User: The target is a bacterial cytokinin riboside 5'-monophosphate phosphoribohydrolase: MRLAVYTGASLGSDPLFPEAARAFATTLAHRGVGVVYGGGHVGLMGVVADAALAAGGEVVGVMPQSLVDDETAHTGLTELRIVRTMHERKAEMAALADGFVALPGGLGTLEEIFEAWTWLQVGVHAKPVGFLDVAGYWRPLLDAVASMSAAGLVRPEYRDAAVVAQDADELLARFAAWEAPRRRWSEPPVPGADAPAVRPAPRM

The starting design is an 81-residue minibinder: SRMTPEQLDNALAFLKLHLFFMTNTLGNLQEELADAKNSPKKDKDEIRDLEYYIGIAERVIADLEEAIDKVEDEMERQRRQ

Co-folded model of the target and the binder:
Amino acid sequence: MRLAVYTGASLGSDPLFPEAARAFATTLAHRGVGVVYGGGHVGLMGVVADAALAAGGEVVGVMPQSLVDDETAHTGLTELRIVRTMHERKAEMAALADGFVALPGGLGTLEEIFEAWTWLQVGVHAKPVGFLDVAGYWRPLLDAVASMSAAGLVRPEYRDAAVVAQDADELLARFAAWEAPRRRWSEPPVPGADAPAVRPAPRM
Amino acid sequence: SRMTPEQLDNALAFLKLHLFFMTNTLGNLQEELADAKNSPKKDKDEIRDLEYYIGIAERVIADLEEAIDKVEDEMERQRRQ
């Protein structure tokens, strides 16, 4: 089993961020859960990779060639997969992973987790999506989603499909019990086309 | 349930950011589709899958634009009270 971990290229200002990232990655490794991530060696990305490797865990990085050329790649990973584009990076990470989790991060982290969450809503995949809510980092975002759902602008089953956890063991337990919500639309967006194959998350 | 002005501002910011991300995703998928159609390999399964994802991205964008319109209409309504 592997989780896609989205997080920041910086450590952030709160020492709880690297502490939680390290604890999270260490626990995943101790539970035999592999990490799939962007392949970088800096910031919280580097903290996650280093902690998982130090605990004997599998760490797979996915990185476009241009970022490898910029010397951003982590050199000690279990595997580094090189792709051509940022879109291919996200697609490859999703294909390798059985679920997705966002740790604290910036706009790039938001883009990654929003794409995974959106693809879940429309049935592109049936894998769990989660947030590790370190010291309330994700609360403003989650409150906005809750308000929109209360106003009828976001379906409650999709709001509720996202897992919000305080640590790795809570996240893993919630992912193991997780069931995909029903699809957002009853009709295919391309008439006559079959949906690409969807790989459900393994039971944990 | 009636949203406060702060809740409306936050929802609008979220929706606009999501729209920006999905617009970038659509552009990337369209570029990949063009590349696949121009490739000597002409992988028909890849082309079909890309067209499916483009259709999904377009529907998501339309739904986000509609939601943005609803939030903006409610903000306008509250400003007139």

Where do they meet?

Model: The binder's first helix lies along a largely nonpolar helical surface that includes target Leu107, Phe114 and Met148. Its second helix meets target Trp119, Val124 and a loop bearing Arg184, Trp185 and Pro189. All structures and binding outcomes here are computed, reflecting predicted interface quality with no experimental support. Each step edits the best binder so far, called the parent.

User: What verdict would you give Asp49Glu with Tyr53Phe?

Model: Favourable; predicted binding goes up, and both edits enter the parent. In the second helix, Asp49 rests against target Pro196, whereas the longer Glu49 hydrogen-bonds to target His87. Phe53 keeps the tyrosine's contact with target Val124 and trades Pro196 for His87 and Trp119. Removing the hydroxyl may help the ring settle among these side chains, though neither edit can be credited alone.

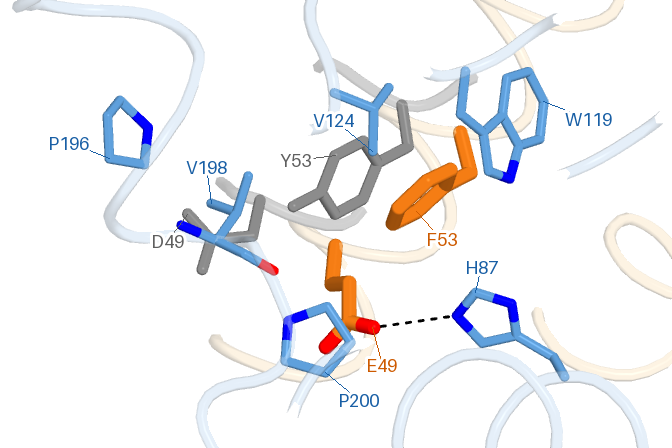
Tyr53Phe and Asp49Glu near target His87, Trp119, Val124 and Pro196, with old side chains gray, new ones orange and target residues blue. Throughout, dashed lines are the polar contacts of just the one model drawn; the discussion ignores those that don't recur across predictions.

User: Does Leu15Phe with Glu49Gln gain or lose affinity?

Model: It loses predicted affinity, so the parent stays. In the first helix, Phe15 keeps leucine's contact with target Met148 and adds Leu153 and Val154. However, binder Gln49 has no lasting contact, and both the hydrogen bond to target His87 and the packing of binder Phe53 against it disappear. Losing the carboxylate may outweigh the added packing, or the larger ring may itself fit poorly.

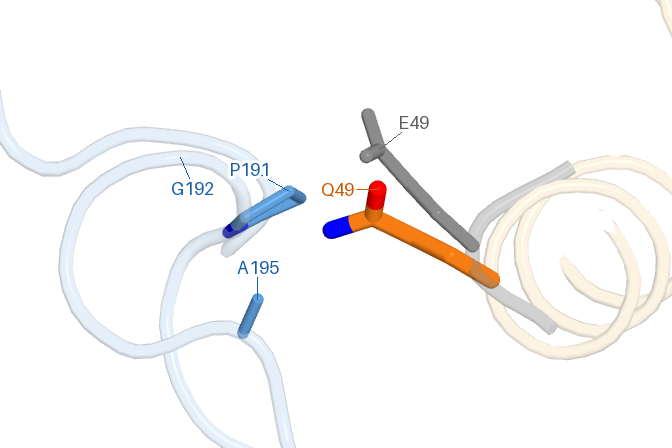
Glu49Gln with target Pro191, Gly192 and Ala195, the old binder overlaid on the new pose.

User: Will Asn10Ala let the binder engage the target more strongly?

Model: Yes, more strongly in the model, and the edit is kept. Both side chains at this first-helix position only graze target Ala144, while binder Arg48 gains a distant contact with target Pro196. The local contacts don't explain the gain; alanine's greater preference for helices may contribute.

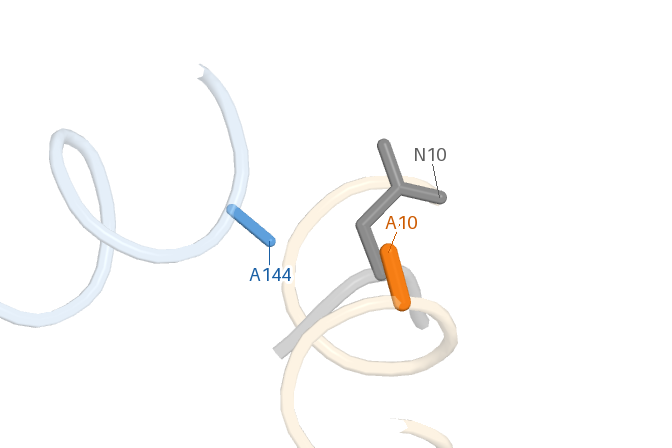
Asn10Ala beside target Ala144.

User: What is the expected outcome of Met3Leu with Ala11Val?

Model: Binding is predicted to stay about the same, and neither edit is kept. In the opening loop, Leu3 covers target Ser147 and Ala151 as methionine does. In the first helix, Val11 retains target Met148 and also reaches Ser147, but binder Gln7 loses its hydrogen bond and packing there. These changes may cancel.

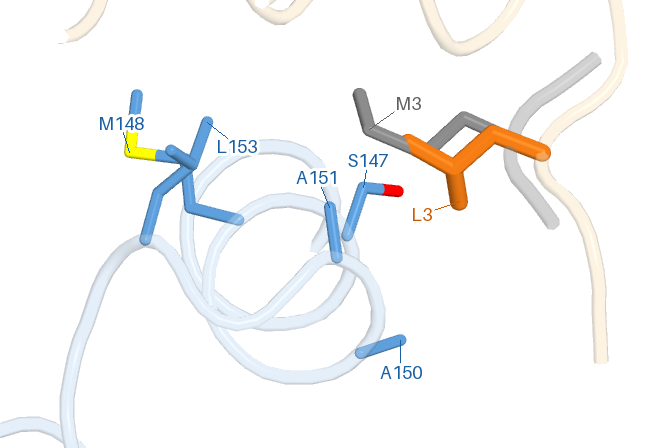
Met3Leu near target Ser147, Met148 and Ala151.

User: How would you judge Ala11Ile with Gly55Ser?

Model: Very unfavourable; predicted binding drops sharply, and the parent stands. Ile11 adds target Ser147 to alanine's contact with Met148, while Ser55 in the second helix only brushes the target loop around Pro189, much as glycine does. Binder Gln7 loses its hydrogen bond, but that also happens with Val11, so the contacts don't explain so large a drop. Extra bulk at either position may be responsible.

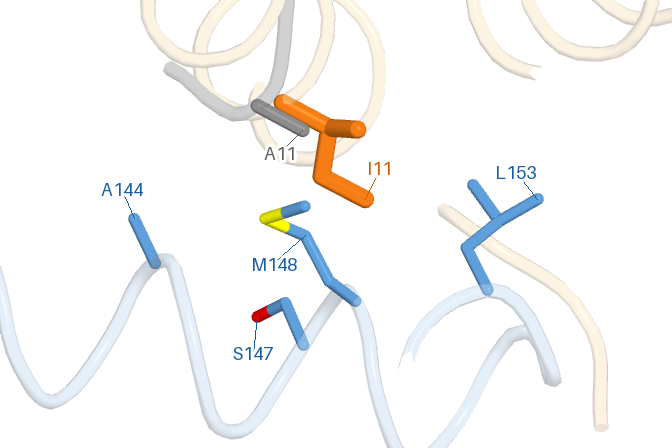
Ala11Ile near target Ala144, Ser147 and Met148.

User: Is affinity gained or lost with Phe21Leu and Phe53Tyr?

Model: Predicted affinity is lost, so both are dropped. In the first helix, Leu21 still meets target Leu110, Glu111 and Phe114, but binder Leu17 parts from target Leu107. Tyr53 retains target His87 and Val124 and also touches Trp119. Leucine may fill its site less completely than a ring, or the restored hydroxyl may be costly to bury.

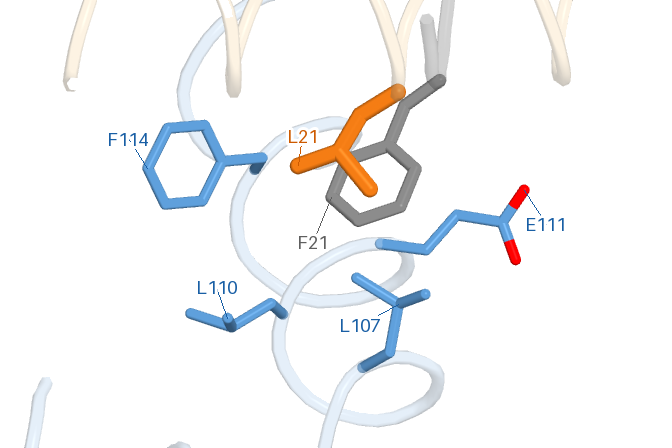
Phe21Leu among target Leu107, Leu110, Glu111 and Phe114.

User: Will Phe53Gly with Ile56Glu tighten the binder's hold?

Model: No, the predicted hold is far weaker, with no reliable placement of the binder, and the parent stays. In the parent's second helix, Phe53 lies against target His87 and Val124, and Ile56 against target Trp119, Trp185 and Pro189. Glycine removes a ring and favours helices poorly, while glutamate brings charge to a nonpolar patch. Either could disrupt the interface.

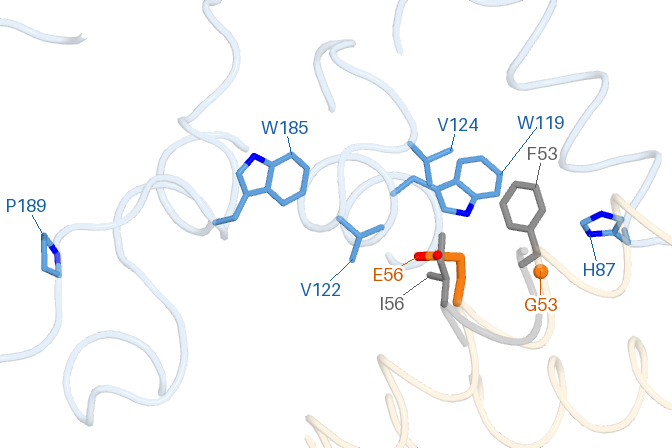
Ile56Glu and Phe53Gly near target His87, Trp119, Val124 and Trp185.

User: What should I expect from Gln7Asn with Phe14His?

Model: Greatly diminished binding is predicted, and neither edit is retained. The model cannot settle on a bound arrangement. In the parent's first helix, Gln7 hydrogen-bonds to target Ser147, and Phe14 nestles against target Phe114 and Leu141. Asparagine may be too short for that bond, and histidine too polar for those hydrophobic neighbours.

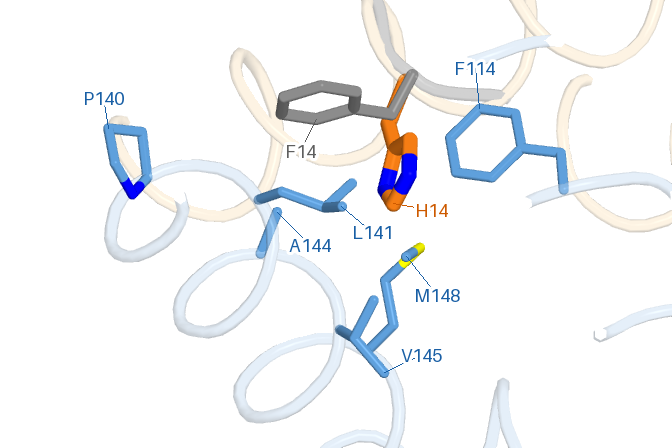
Phe14His near target Phe114, Leu141 and Met148, the variant overlaid on the parent's pose.

User: What is your verdict on Arg59Tyr?

Model: Unfavourable; modelled binding goes down, so arginine stays. Both residues contact target Trp185 and Pro189 from the second helix. With tyrosine, though, binder Ile56 and Val60 lose target Trp185, and binder Gln7 loses its hydrogen bond. The rigid ring may disturb neighbouring packing that flexible arginine accommodates.

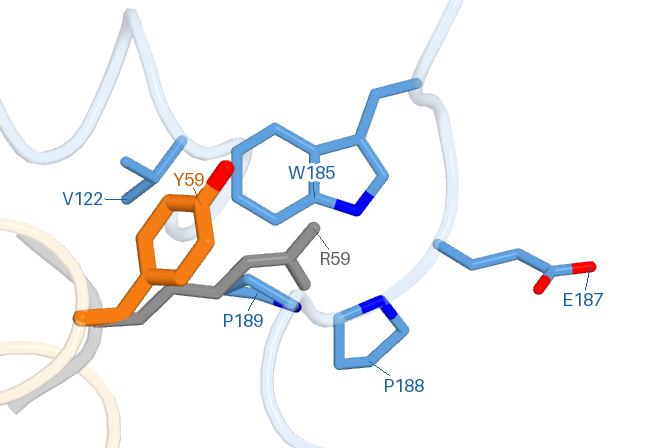
Arg59Tyr near target Trp185, Glu187 and Pro189.

User: Does Tyr52Phe gain or lose affinity against the parent?

Model: Neither; predicted affinity is conserved, and the parent is unchanged. This second-helix ring switches from target Ala195 and Pro196 to Pro189, and binder Arg48 loses target Pro196. The hydroxyl seems dispensable, perhaps because either ring finds a proline to lean on.

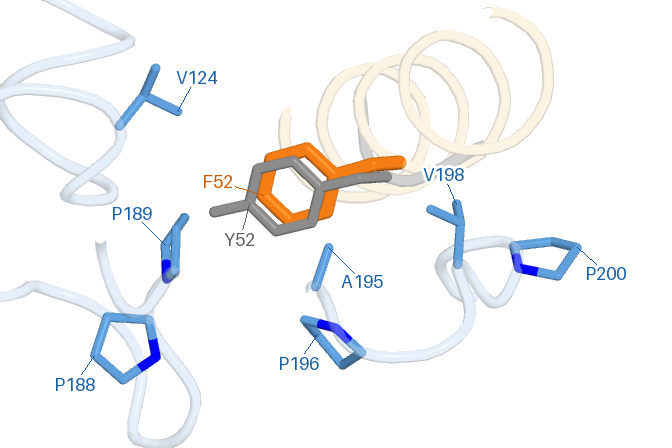
Tyr52Phe near target Pro189, Ala195 and Pro196.

User: Will Phe21Tyr with Glu32Tyr give stronger engagement?

Model: No, much weaker engagement is predicted, with no dependable complex, so both are discarded. The parent's Phe21 sits against target Leu110, Glu111 and Phe114, where a hydroxyl may be hard to accommodate. Farther along the first helix, replacing Glu32 removes the carboxylate that hydrogen-bonds to target Thr85. This step cannot separate the two effects.

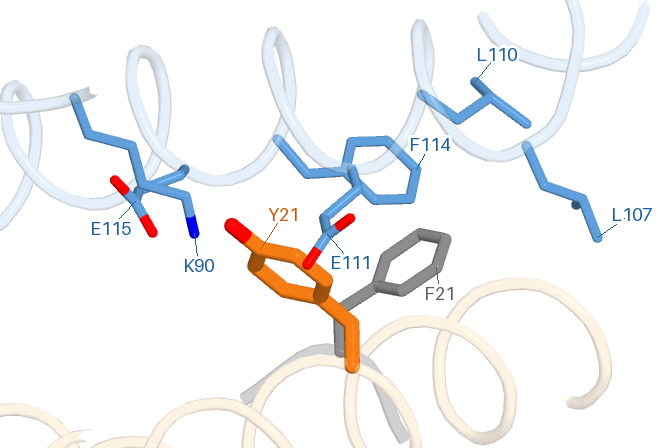
Phe21Tyr near target Leu110, Glu111 and Phe114, the variant overlaid on the parent's pose.

User: What is the likely result of Ile56Tyr with Asp63Tyr?

Model: Much poorer binding is expected, and the parent remains. The variant's position on the target is uncertain. The parent's Ile56 fits against target Trp119, Trp185 and Pro189, where tyrosine may be too bulky. Later in that helix, Asp63 forms a salt bridge with target Arg184 and a hydrogen bond with Trp185; uncharged tyrosine cannot reproduce the salt bridge.

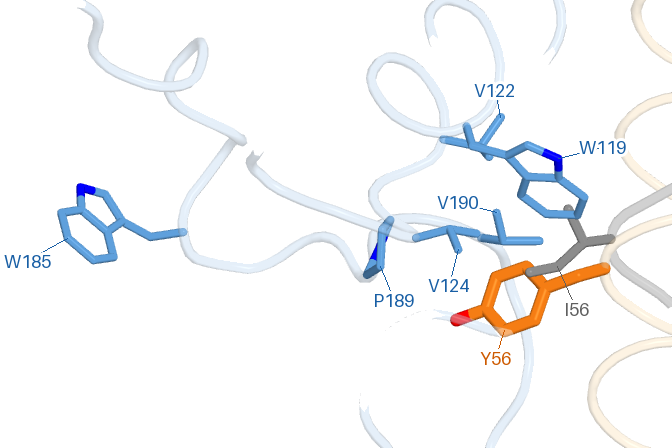
Ile56Tyr near target Trp119, Trp185 and Pro189.

User: How do you rate His18Gln with Val60Thr?

Model: Strongly unfavourable; predicted binding falls steeply, no trustworthy pose emerges, and neither edit survives. In the parent, first-helix His18 touches target Phe114 and hydrogen-bonds to Thr118, while second-helix Val60 meets target Thr118 and Trp185. Glutamine gives up the ring, and threonine replaces a methyl with a hydroxyl, so both could weaken packing around the same spot.

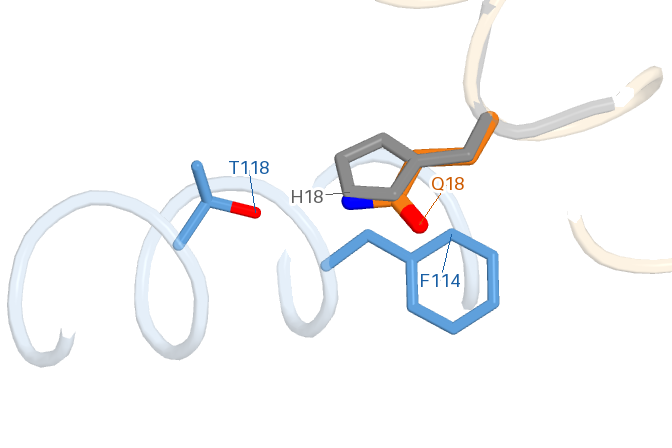
His18Gln beside target Phe114 and Thr118, the variant overlaid on the parent's pose.

User: Does Phe14Tyr raise or lower affinity?

Model: Neither; computed affinity holds about level, and phenylalanine stays. Tyrosine keeps target Leu141 but exchanges Phe114 for Pro140 and Ala144. The site appears to tolerate a hydroxyl on a six-membered ring by offering slightly different packing.

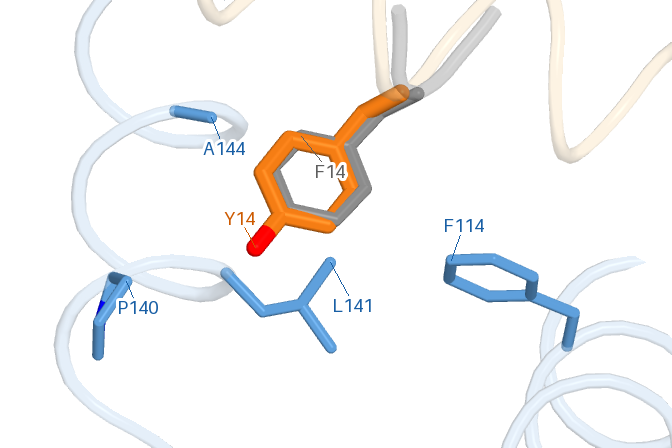
Phe14Tyr among target Phe114, Pro140, Leu141 and Ala144.

User: Will Met22Gln with Ile56Val make the binder engage more strongly?

Model: Yes, more strongly by prediction, and both edits join the parent. In the first helix, Met22 rests on target Trp119, whereas Gln22 only skims target Glu115. Val56 keeps target Trp185 and Pro189 but gives up isoleucine's contact with Trp119. Lost contacts don't explain an improvement. The pair might ease crowding around that tryptophan while keeping binder position 56 nonpolar, but their contributions are unresolved.

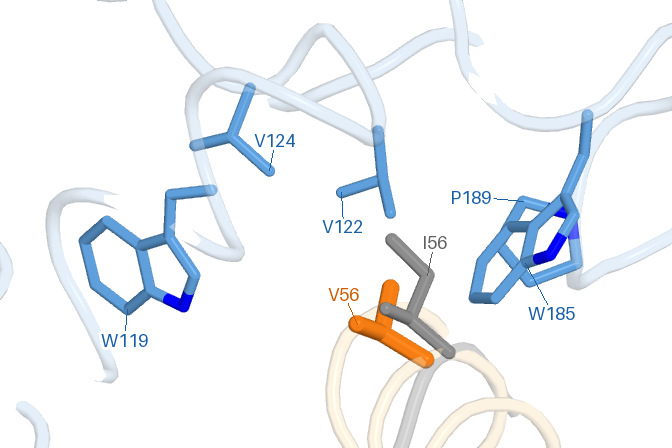
Ile56Val near target Trp119, Trp185 and Pro189.

User: What outcome do you expect for Phe21Ile with Tyr52Arg?

Model: Sharply diminished binding is predicted, so the parent stands. Ile21 retains target Leu110, Glu111 and Phe114 but misses Leu107, which phenylalanine reaches in this parent. Arg52 gives up tyrosine's packing against target Pro189 and Pro196 and scarcely reaches Val124. Losing a flat aromatic surface could matter at either position.

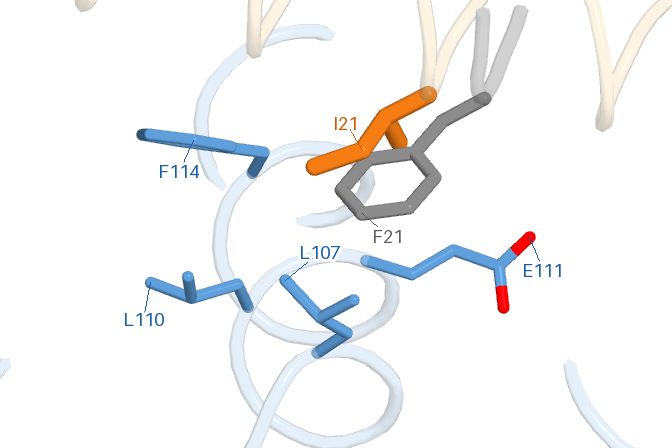
Phe21Ile among target Leu107, Leu110, Glu111 and Phe114.

User: What verdict does Phe53Asn get?

Model: Very unfavourable; predicted binding plunges, the binder cannot be placed with confidence, and phenylalanine stays. Its ring spans target His87, Trp119 and Val124, a surface that small, polar asparagine probably cannot cover. Because this edit comes alone, it points directly to the importance of binder position 53.

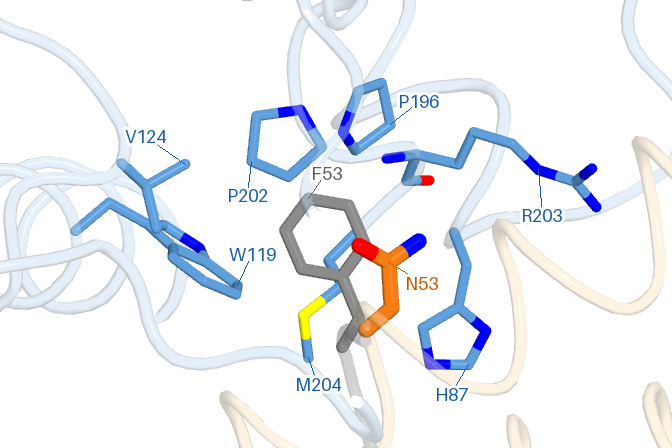
Phe53Asn near target His87, Trp119 and Val124.

User: Does the Met3Val variant gain or lose affinity?

Model: It loses affinity in the model and is not kept. From the binder's opening loop, methionine touches target Ser147 and Ala151, while valine reaches only Ala151. Leucine keeps both contacts in the earlier step, suggesting that side-chain length matters here.

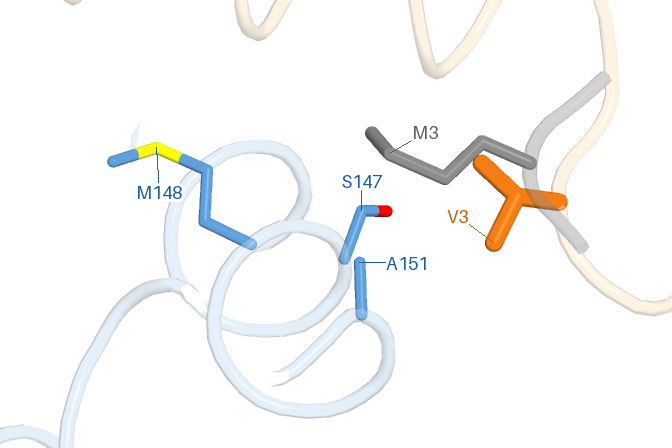
Met3Val near target Ser147, Met148 and Ala151.

User: Which design is best overall?

Model: The one carrying Asn10Ala, Met22Gln, Asp49Glu, Tyr53Phe and Ile56Val has a confidently modelled interface and is predicted to bind far better than the start: SRMTPEQLDAALAFLKLHLFFQTNTLGNLQEELADAKNSPKKDKDEIRELEYFIGVAERVIADLEEAIDKVEDEMERQRRQ

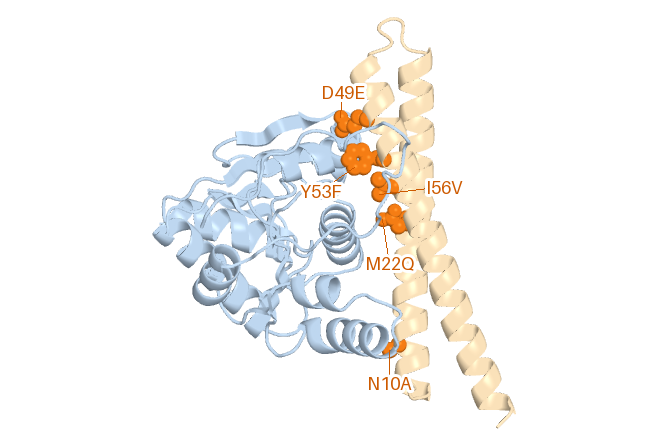
The final complex, with the target pale blue, the binder pale orange and side chains that differ from the start as orange spheres.

User: What does this target want from a binder?

Model: The predictions favour aromatic packing from both helices. The clearest case is binder Phe53 against target His87, Trp119 and Val124. Around target Phe114, they favour binder Phe21 and His18, with phenylalanine or tyrosine at position 14. Either of those two rings also serves at binder position 52, beside the target's loop prolines.

Near target Trp185, the favoured binder has compact, nonpolar Val56 and Val60 alongside flexible Arg59. Its acidic residues supply polar links: Glu32 to target Thr85, Glu49 to target His87, and Asp63 to target Arg184. Near its beginning, the predictions favour methionine or leucine at position 3, alanine at 10 and a small residue at 11.

Single edits argue against asparagine at binder position 53, tyrosine at 59 and valine at 3. Less certainly, because the evidence comes from paired edits, the predictions discourage charge or a large ring at 56, histidine at 14, isoleucine at 11, replacing Phe21, and removing those acidic side chains.